Interviewer: What surface does this binder cover?

Designer: A largely helical face of Acyl-CoA-binding domain-containing protein 5-like, from Eumetazoa, with aromatic and aliphatic side chains among charged ones. All structures and effects on binding here are computed, not measured.

Interviewer: The target, possibly one domain of the protein, reads: MPNLLSHPGSFQPTNEMMLKFYGFYKQATEGPCKLSRPGFWDPIGRYKWDAWSSLGDMTKEEAMIAYVEEIKKFIYLVDLVYL

The starting minibinder, of 94 residues, reads: SSDTYGLLYALFGYFFYFDGEDDDDDDDEEEAKEVIYELFREVYLENPELAESAVEILEVFFYTFPDSDEERAAAAKKIDALREIVEEVEREVS

Predicted complex (target, then binder):
């Protein structure tokens, strides 16, 4: 039975959460994605591109707010679960 | 503690702060590190494992998000700075 309590004092975002953080980070720092999607031989690059590109025309300010809000959700959840 | 939010927010801000167009602004980096130090200390006094885990999360981001060797080298310097803060707080409260 896996659970978060098997690793006290250590918490890590899921890959899905990491990709959300990455997408918001890139949108906030560079704006909407203007790069072509990487080829199928680069699956990690594709996941990162998809996360960024999916944000569309979100402005840098909106992306910064979304990044902060997503981090707050993660931190709040971990704080509740850990304690 | 409410300071846990502050700490993680400051750490993520530190990650962003030196990606901008303001080059060679060492005063702003030192201010960011001072804020992180104070918040890390406050969280550490309540829950050392939580404070250390917050820094570990940022280390993962610093290793994962850079896309070039230059960006990875810059991230490594920030990781070292964060580890120095952890060590200083541990010495202070021991």
């Amino acid at each position: 039975m896996p659970n978060l309590l098997s690793h006290p004092g250590s918490f890590q975002p899921t890959n899905e959460m990491m990709l959300k953080f990455y997408g918001f980070y890139k949108q906030a720092t560079e704006g909407p994605c203007k790069l072509s999607r990487p080829g199928f031989w680069d699956p990690i690059g594709r996941y990162k591109w998809d996360a960024w590109s999916s944000l569309g025309d979100m402005t840098k300010e909106e992306a910064m707010i979304a990044y902060v809000e997503e981090i707050k959700k993660f931190i709040y959840l971990v704080d509740l679960v850990y304690l | 503690s409410s300071d846990t939010y502050g700490l993680l927010y400051a750490l993520f801000g530190y990650f962003f702060y030196f990606d901008g167009e303001d080059d060679d602004d060492d005063d702003d980096e030192e201010e960011a590190k001072e804020v992180i130090y104070e918040l890390f200390r406050e969280v550490y006094l309540e829950n050392p494992e939580l404070a250390e885990s917050a820094v570990e999360i940022l280390e993962v981001f610093f290793y994962t998000f850079p896309d070039s060797d230059e960006e990875r080298a810059a991230a490594a310097k920030k990781i070292d700075a964060l580890r120095e803060i952890v060590e200083e707080v541990e010495r202070e409260v021991s």

What is your verdict on D67G, in a binder loop?

Designer: Unfavourable; predicted binding goes down. Glycine removes a negative charge and frees the backbone, but neither version has a reliable pose, so contacts cannot explain the drop.

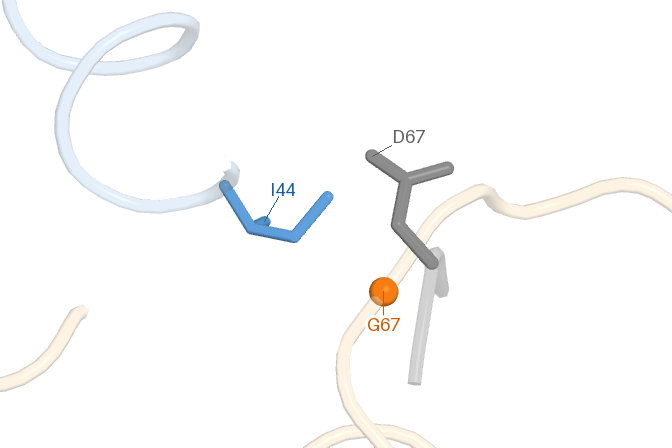
D67G near target Ile44, with the old binder laid onto the new pose, the old side chain gray, the new one orange and target residues blue. Throughout, dashed lines are the polar contacts of just the one model drawn; the discussion ignores those that don't recur across predictions.

Interviewer: Does L8A, in the binder's first helix, make the association less stable?

Designer: No, predicted stability is about the same. With or without the larger side chain, the binder finds no convincing placement, so we keep the starting design.

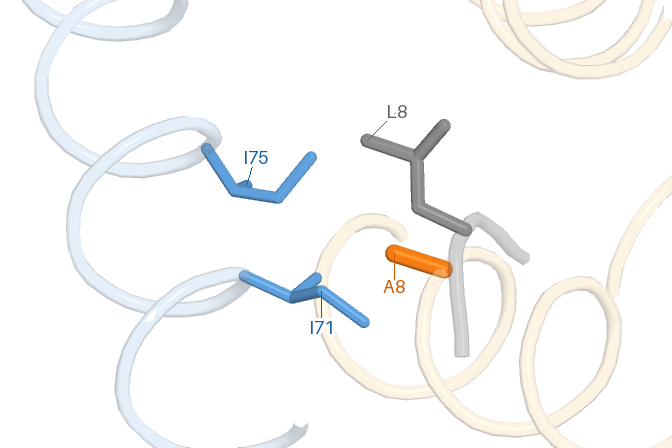
L8A with target Ile71 and Ile75.

Interviewer: Does T64F, in the third helix, impair binding?

Designer: No, it greatly improves predicted binding, and a credible pose emerges. Phe64 rests against target Leu4, Met18, Leu19, Tyr22 and Lys48, and its backbone hydrogen-bonds to Lys48. The ring probably fills a greasy patch that small, polar threonine cannot. This candidate becomes the best design so far.

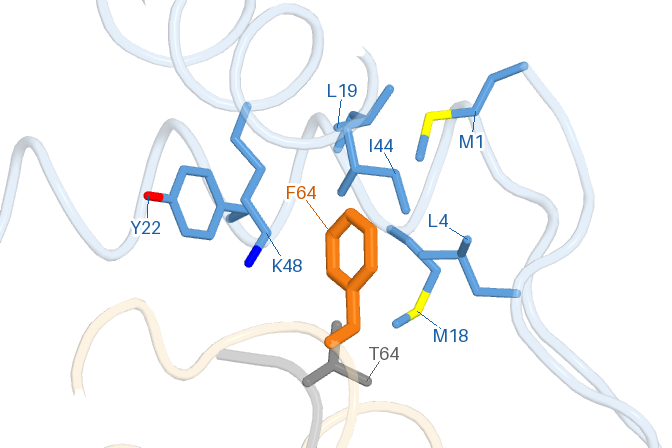
T64F with target residues including Met18, Leu19, Tyr22 and Lys48.

Interviewer: I need something at least as good. Does adding F65N clear that bar?

Designer: No, it is predicted to fall short. Binder Phe65 lies against target Phe21, Tyr22 and Tyr25, while asparagine reaches only the tyrosines. A polar amide probably suits this aromatic cluster poorly, despite new contacts from binder Tyr5 and Tyr9.

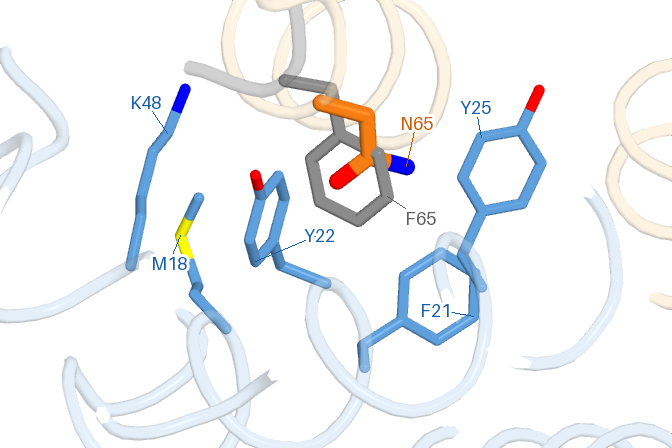
F65N with target residues including Phe21, Tyr22 and Tyr25.

Interviewer: Does the F16M candidate hold the target more tightly?

Designer: Seemingly not; its modelled grip stays similar. In the first helix, Phe16 touches target Tyr25 and Tyr67, whereas methionine touches Met64 and Tyr67. One nonpolar contact appears to replace another, and we keep phenylalanine.

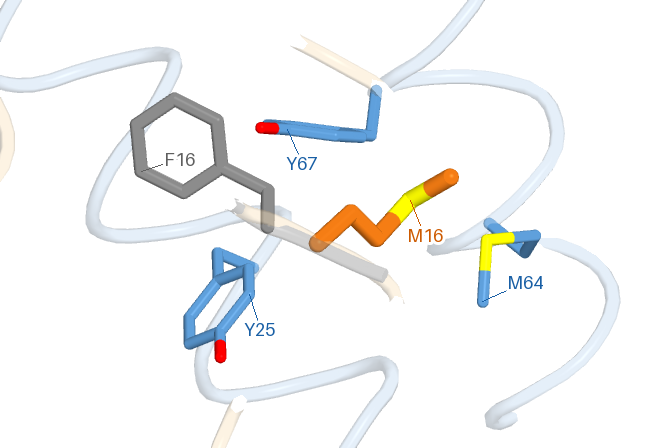
F16M with target Tyr25, Met64 and Tyr67.

Interviewer: How do you judge P66W, in the loop after the third helix?

Designer: Unfavourably; predicted binding falls. Tryptophan reaches target Tyr25, but the hydrogen bond from the backbone of binder Pro66 to target Lys48 disappears. Proline's rigidity may hold the loop in position for that bond.

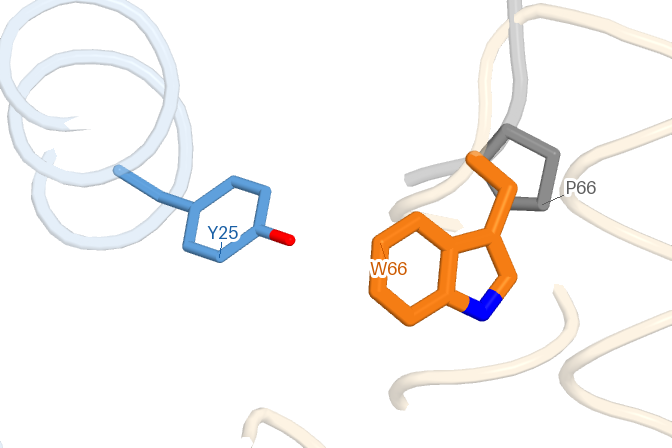
P66W with target Tyr25.

Interviewer: Does P66E destabilise the association?

Designer: Yes, the predicted association is far less stable, and no dependable pose remains. Like tryptophan, glutamate gives up proline's constraint on the loop. It also adds charge beside binder Asp67, which may compound the damage.

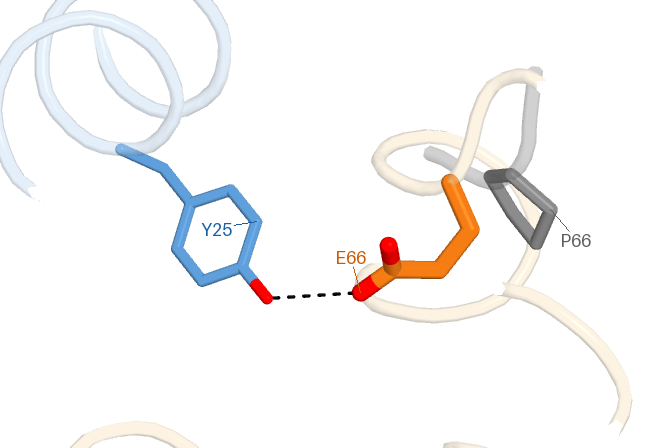
P66E with target Tyr25.

Interviewer: Is binding impaired by F61W, in the third helix?

Designer: Yes, in the prediction. Phe61 sits against target Pro13, Met18 and Phe21. Tryptophan gains Tyr67 and Ile71 but leaves Pro13, and binder Val60 loses target Met18. Although binder Tyr5 gains a hydrogen bond to target Asp79, the larger ring seems a poorer fit.

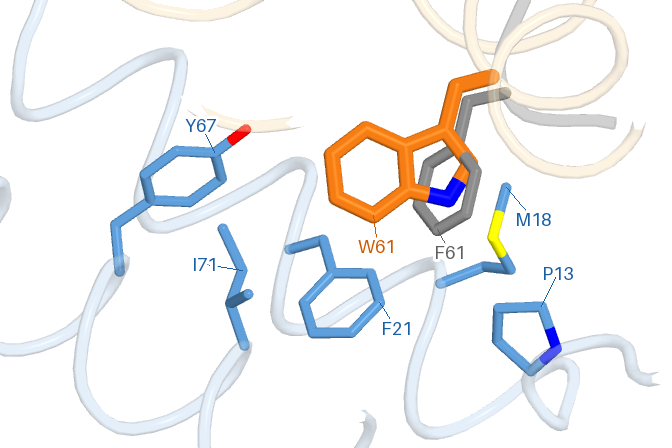
F61W with target Pro13, Met18, Phe21, Tyr67 and Ile71.

Interviewer: Does Y5Q, in the first helix, measure up to the best design so far?

Designer: Yes, it is predicted to match it. Glutamine preserves tyrosine's contact with target Ile75 and adds a hydrogen bond to Asp79, so a ring seems dispensable here. With no clear gain, Tyr5 stays.

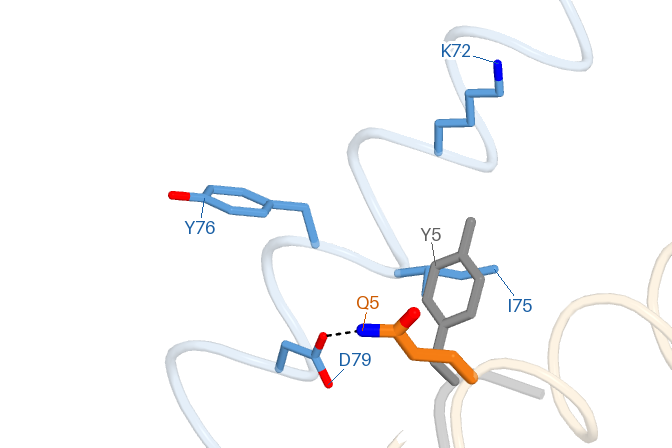
Y5Q with target residues including Ile75 and Asp79.

Interviewer: Does F64L tighten the hold?

Designer: Seemingly not; the modelled grip loosens sharply, and the pose becomes uncertain. Leucine is hydrophobic too, yet like threonine it fails to settle the binder. The patch around target Met18, Leu19 and Tyr22 appears to need a broad, flat ring.

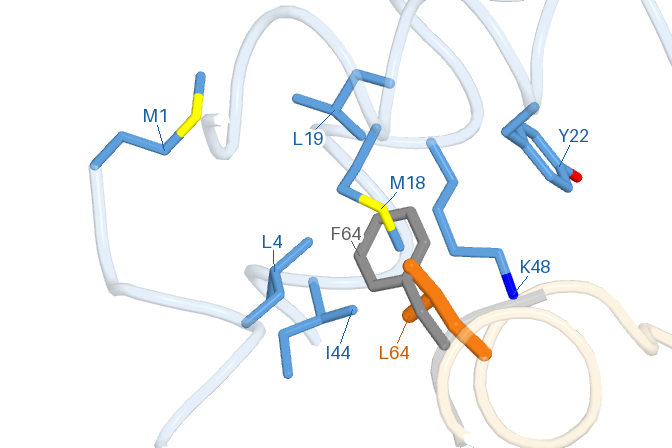
F64L with target residues including Met18, Leu19, Tyr22 and Lys48.

Interviewer: What verdict would you give F65V?

Designer: Neutral; predicted binding is flat. Like asparagine, valine retains target Tyr22 and Tyr25 and loses Phe21. But valine is nonpolar, and binder Phe12 picks up Phe21, either of which may explain the difference. Binder Leu8 also loses target Val78. We keep Phe65.

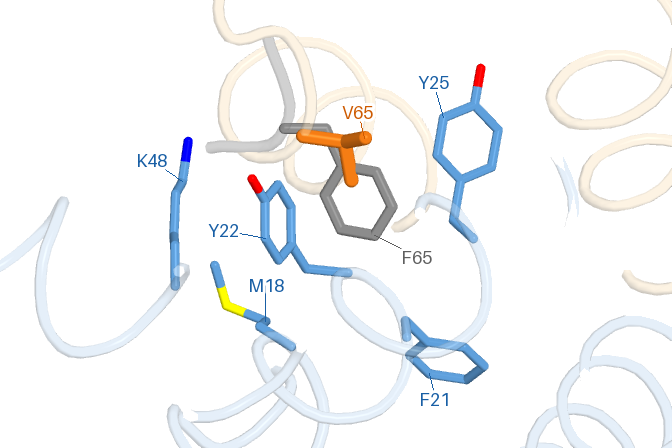
F65V with target residues including Phe21, Tyr22 and Tyr25.

Interviewer: Does V60S, in the third helix, make the complex less stable?

Designer: No, it becomes far more stable in the prediction. Valine leans on target Leu5 and Met18, whereas serine hydrogen-bonds to Gln12 in a target loop. Binder Tyr5 also bonds to target Asp79, and the backbone of binder Phe16 to target Tyr25. The small polar side chain may let the whole binder seat better. T64F/V60S is now the best design so far.

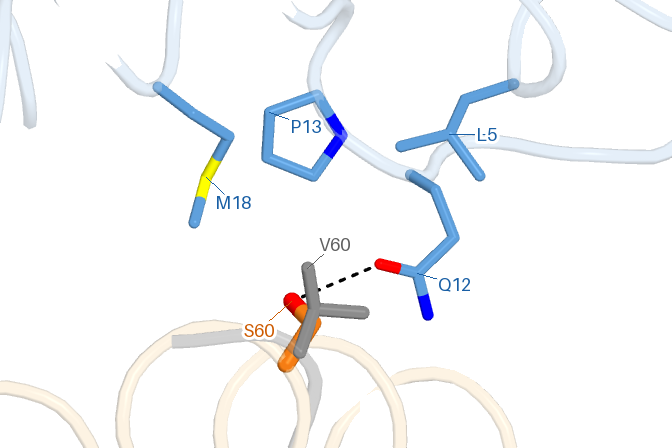
V60S with target Leu5, Gln12, Pro13 and Met18.

Interviewer: Does adding F61M harm binding?

Designer: Yes, predicted binding suffers. Phe61 now spans target Pro13, Met18, Phe21 and Ile71, and methionine retains only Met18. Binder Glu56 and Ser60 lose their hydrogen bonds to target Gln12, though binder Ser53 gains one. With tryptophan also worse, phenylalanine's shape seems to matter.

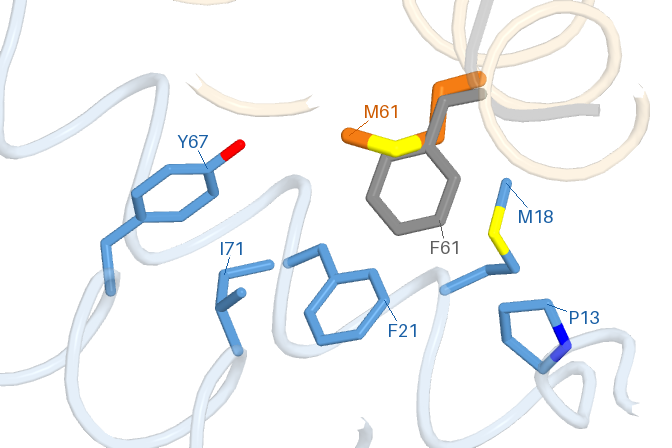
F61M with target residues including Pro13, Met18, Phe21 and Ile71.

Interviewer: Does F16M clear the bar with Ser60 in place?

Designer: No, it is predicted to fall far short. Methionine retains target Tyr25, Met64 and Tyr67 but loses Thr29 and the backbone hydrogen bond to Tyr25. Binder Phe18 also leaves Tyr25. The same change was neutral earlier, perhaps because Phe16 had less to lose before Ser60 arrived.

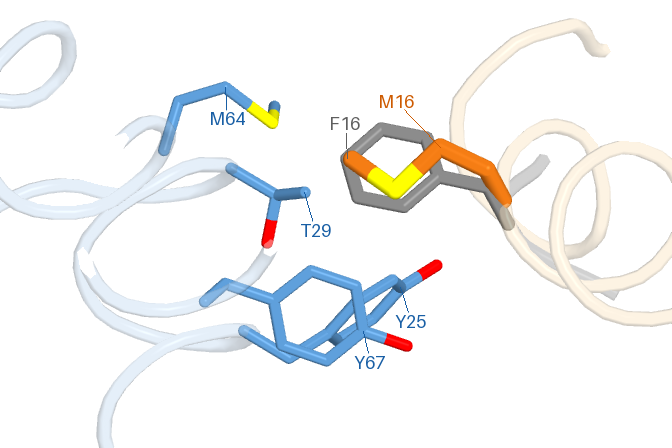
F16M with target Tyr25, Thr29, Met64 and Tyr67.

Interviewer: Does Y9T, in the first helix, give a firmer hold?

Designer: Seemingly not; the modelled grip loosens. Tyr9 lies along target Lys72 and Ile75, while threonine only grazes Ile75. The hydrogen bonds from binder Tyr5 and Phe16 go too, suggesting that the long side chain steadies this helix on the target.

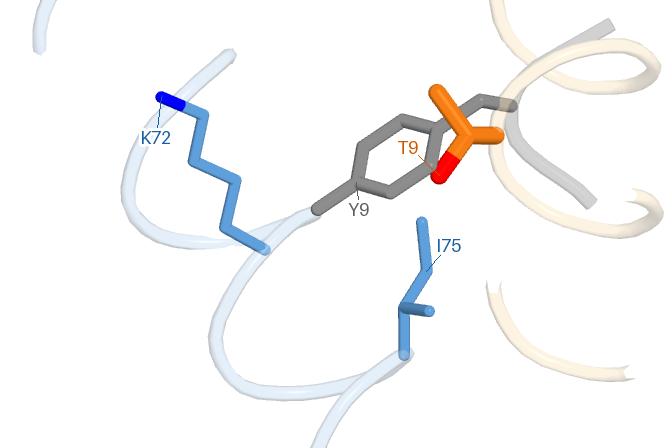
Y9T with target Lys72 and Ile75.

Interviewer: And your verdict on Y17F, in the loop after that helix?

Designer: Very unfavourable; predicted binding drops steeply. Neither residue makes lasting contact with the target, so direct contacts do not explain it. Binder Phe16 loses target Thr29 and its bond to Tyr25, and binder Phe18 loses Tyr25, despite a new salt bridge from binder Glu71 to target Lys26. The hydroxyl may help shape the loop.

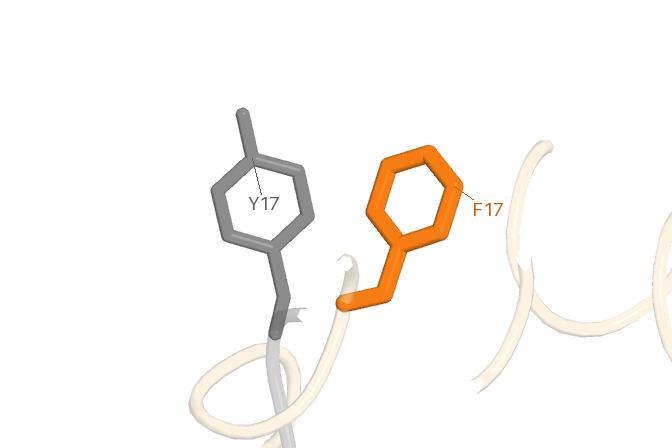
Y17F, with no target residue close enough to be drawn.

Interviewer: Which design is best overall?

Designer: T64F/V60S, with a confidently modelled interface and far better predicted binding than the start: SSDTYGLLYALFGYFFYFDGEDDDDDDDEEEAKEVIYELFREVYLENPELAESAVEILESFFYFFPDSDEERAAAAKKIDALREIVEEVEREVS

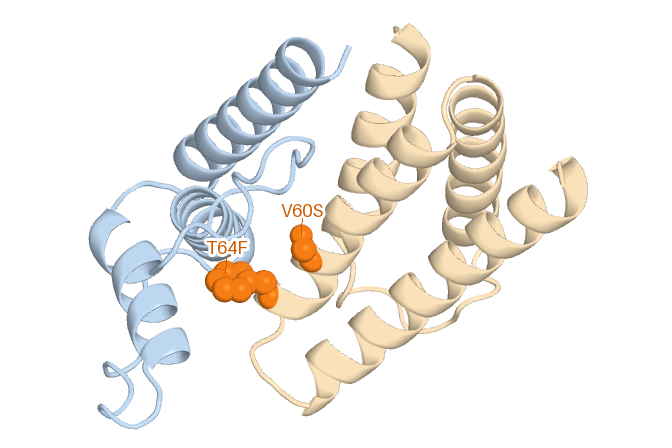
The final complex, with the target pale blue, the binder pale orange and the side chains changed by T64F/V60S as orange spheres.

Interviewer: What does this target want from a binder?

Designer: The predictions favour an aromatic core: binder Phe64 against target Met18, Leu19 and Lys48, Phe61 against Pro13, Met18, Phe21 and Ile71, and Phe16 against Tyr25, Thr29, Met64 and Tyr67. Around it they favour small, polar Ser60 facing target Gln12, Tyr9 along target Lys72 and Ile75, and Tyr17 and Pro66 in the binder's loops. Binder Asp67 forms salt bridges with target Lys26 and Lys48, though it was never varied in a settled pose.

Before Ser60 was added, binder position 65 tolerated valine and position 5 glutamine. The predictions argue against asparagine at 65, shrinking Tyr9, removing Tyr17's hydroxyl, replacing Pro66, or treating other hydrophobic side chains as equivalent to the core phenylalanines.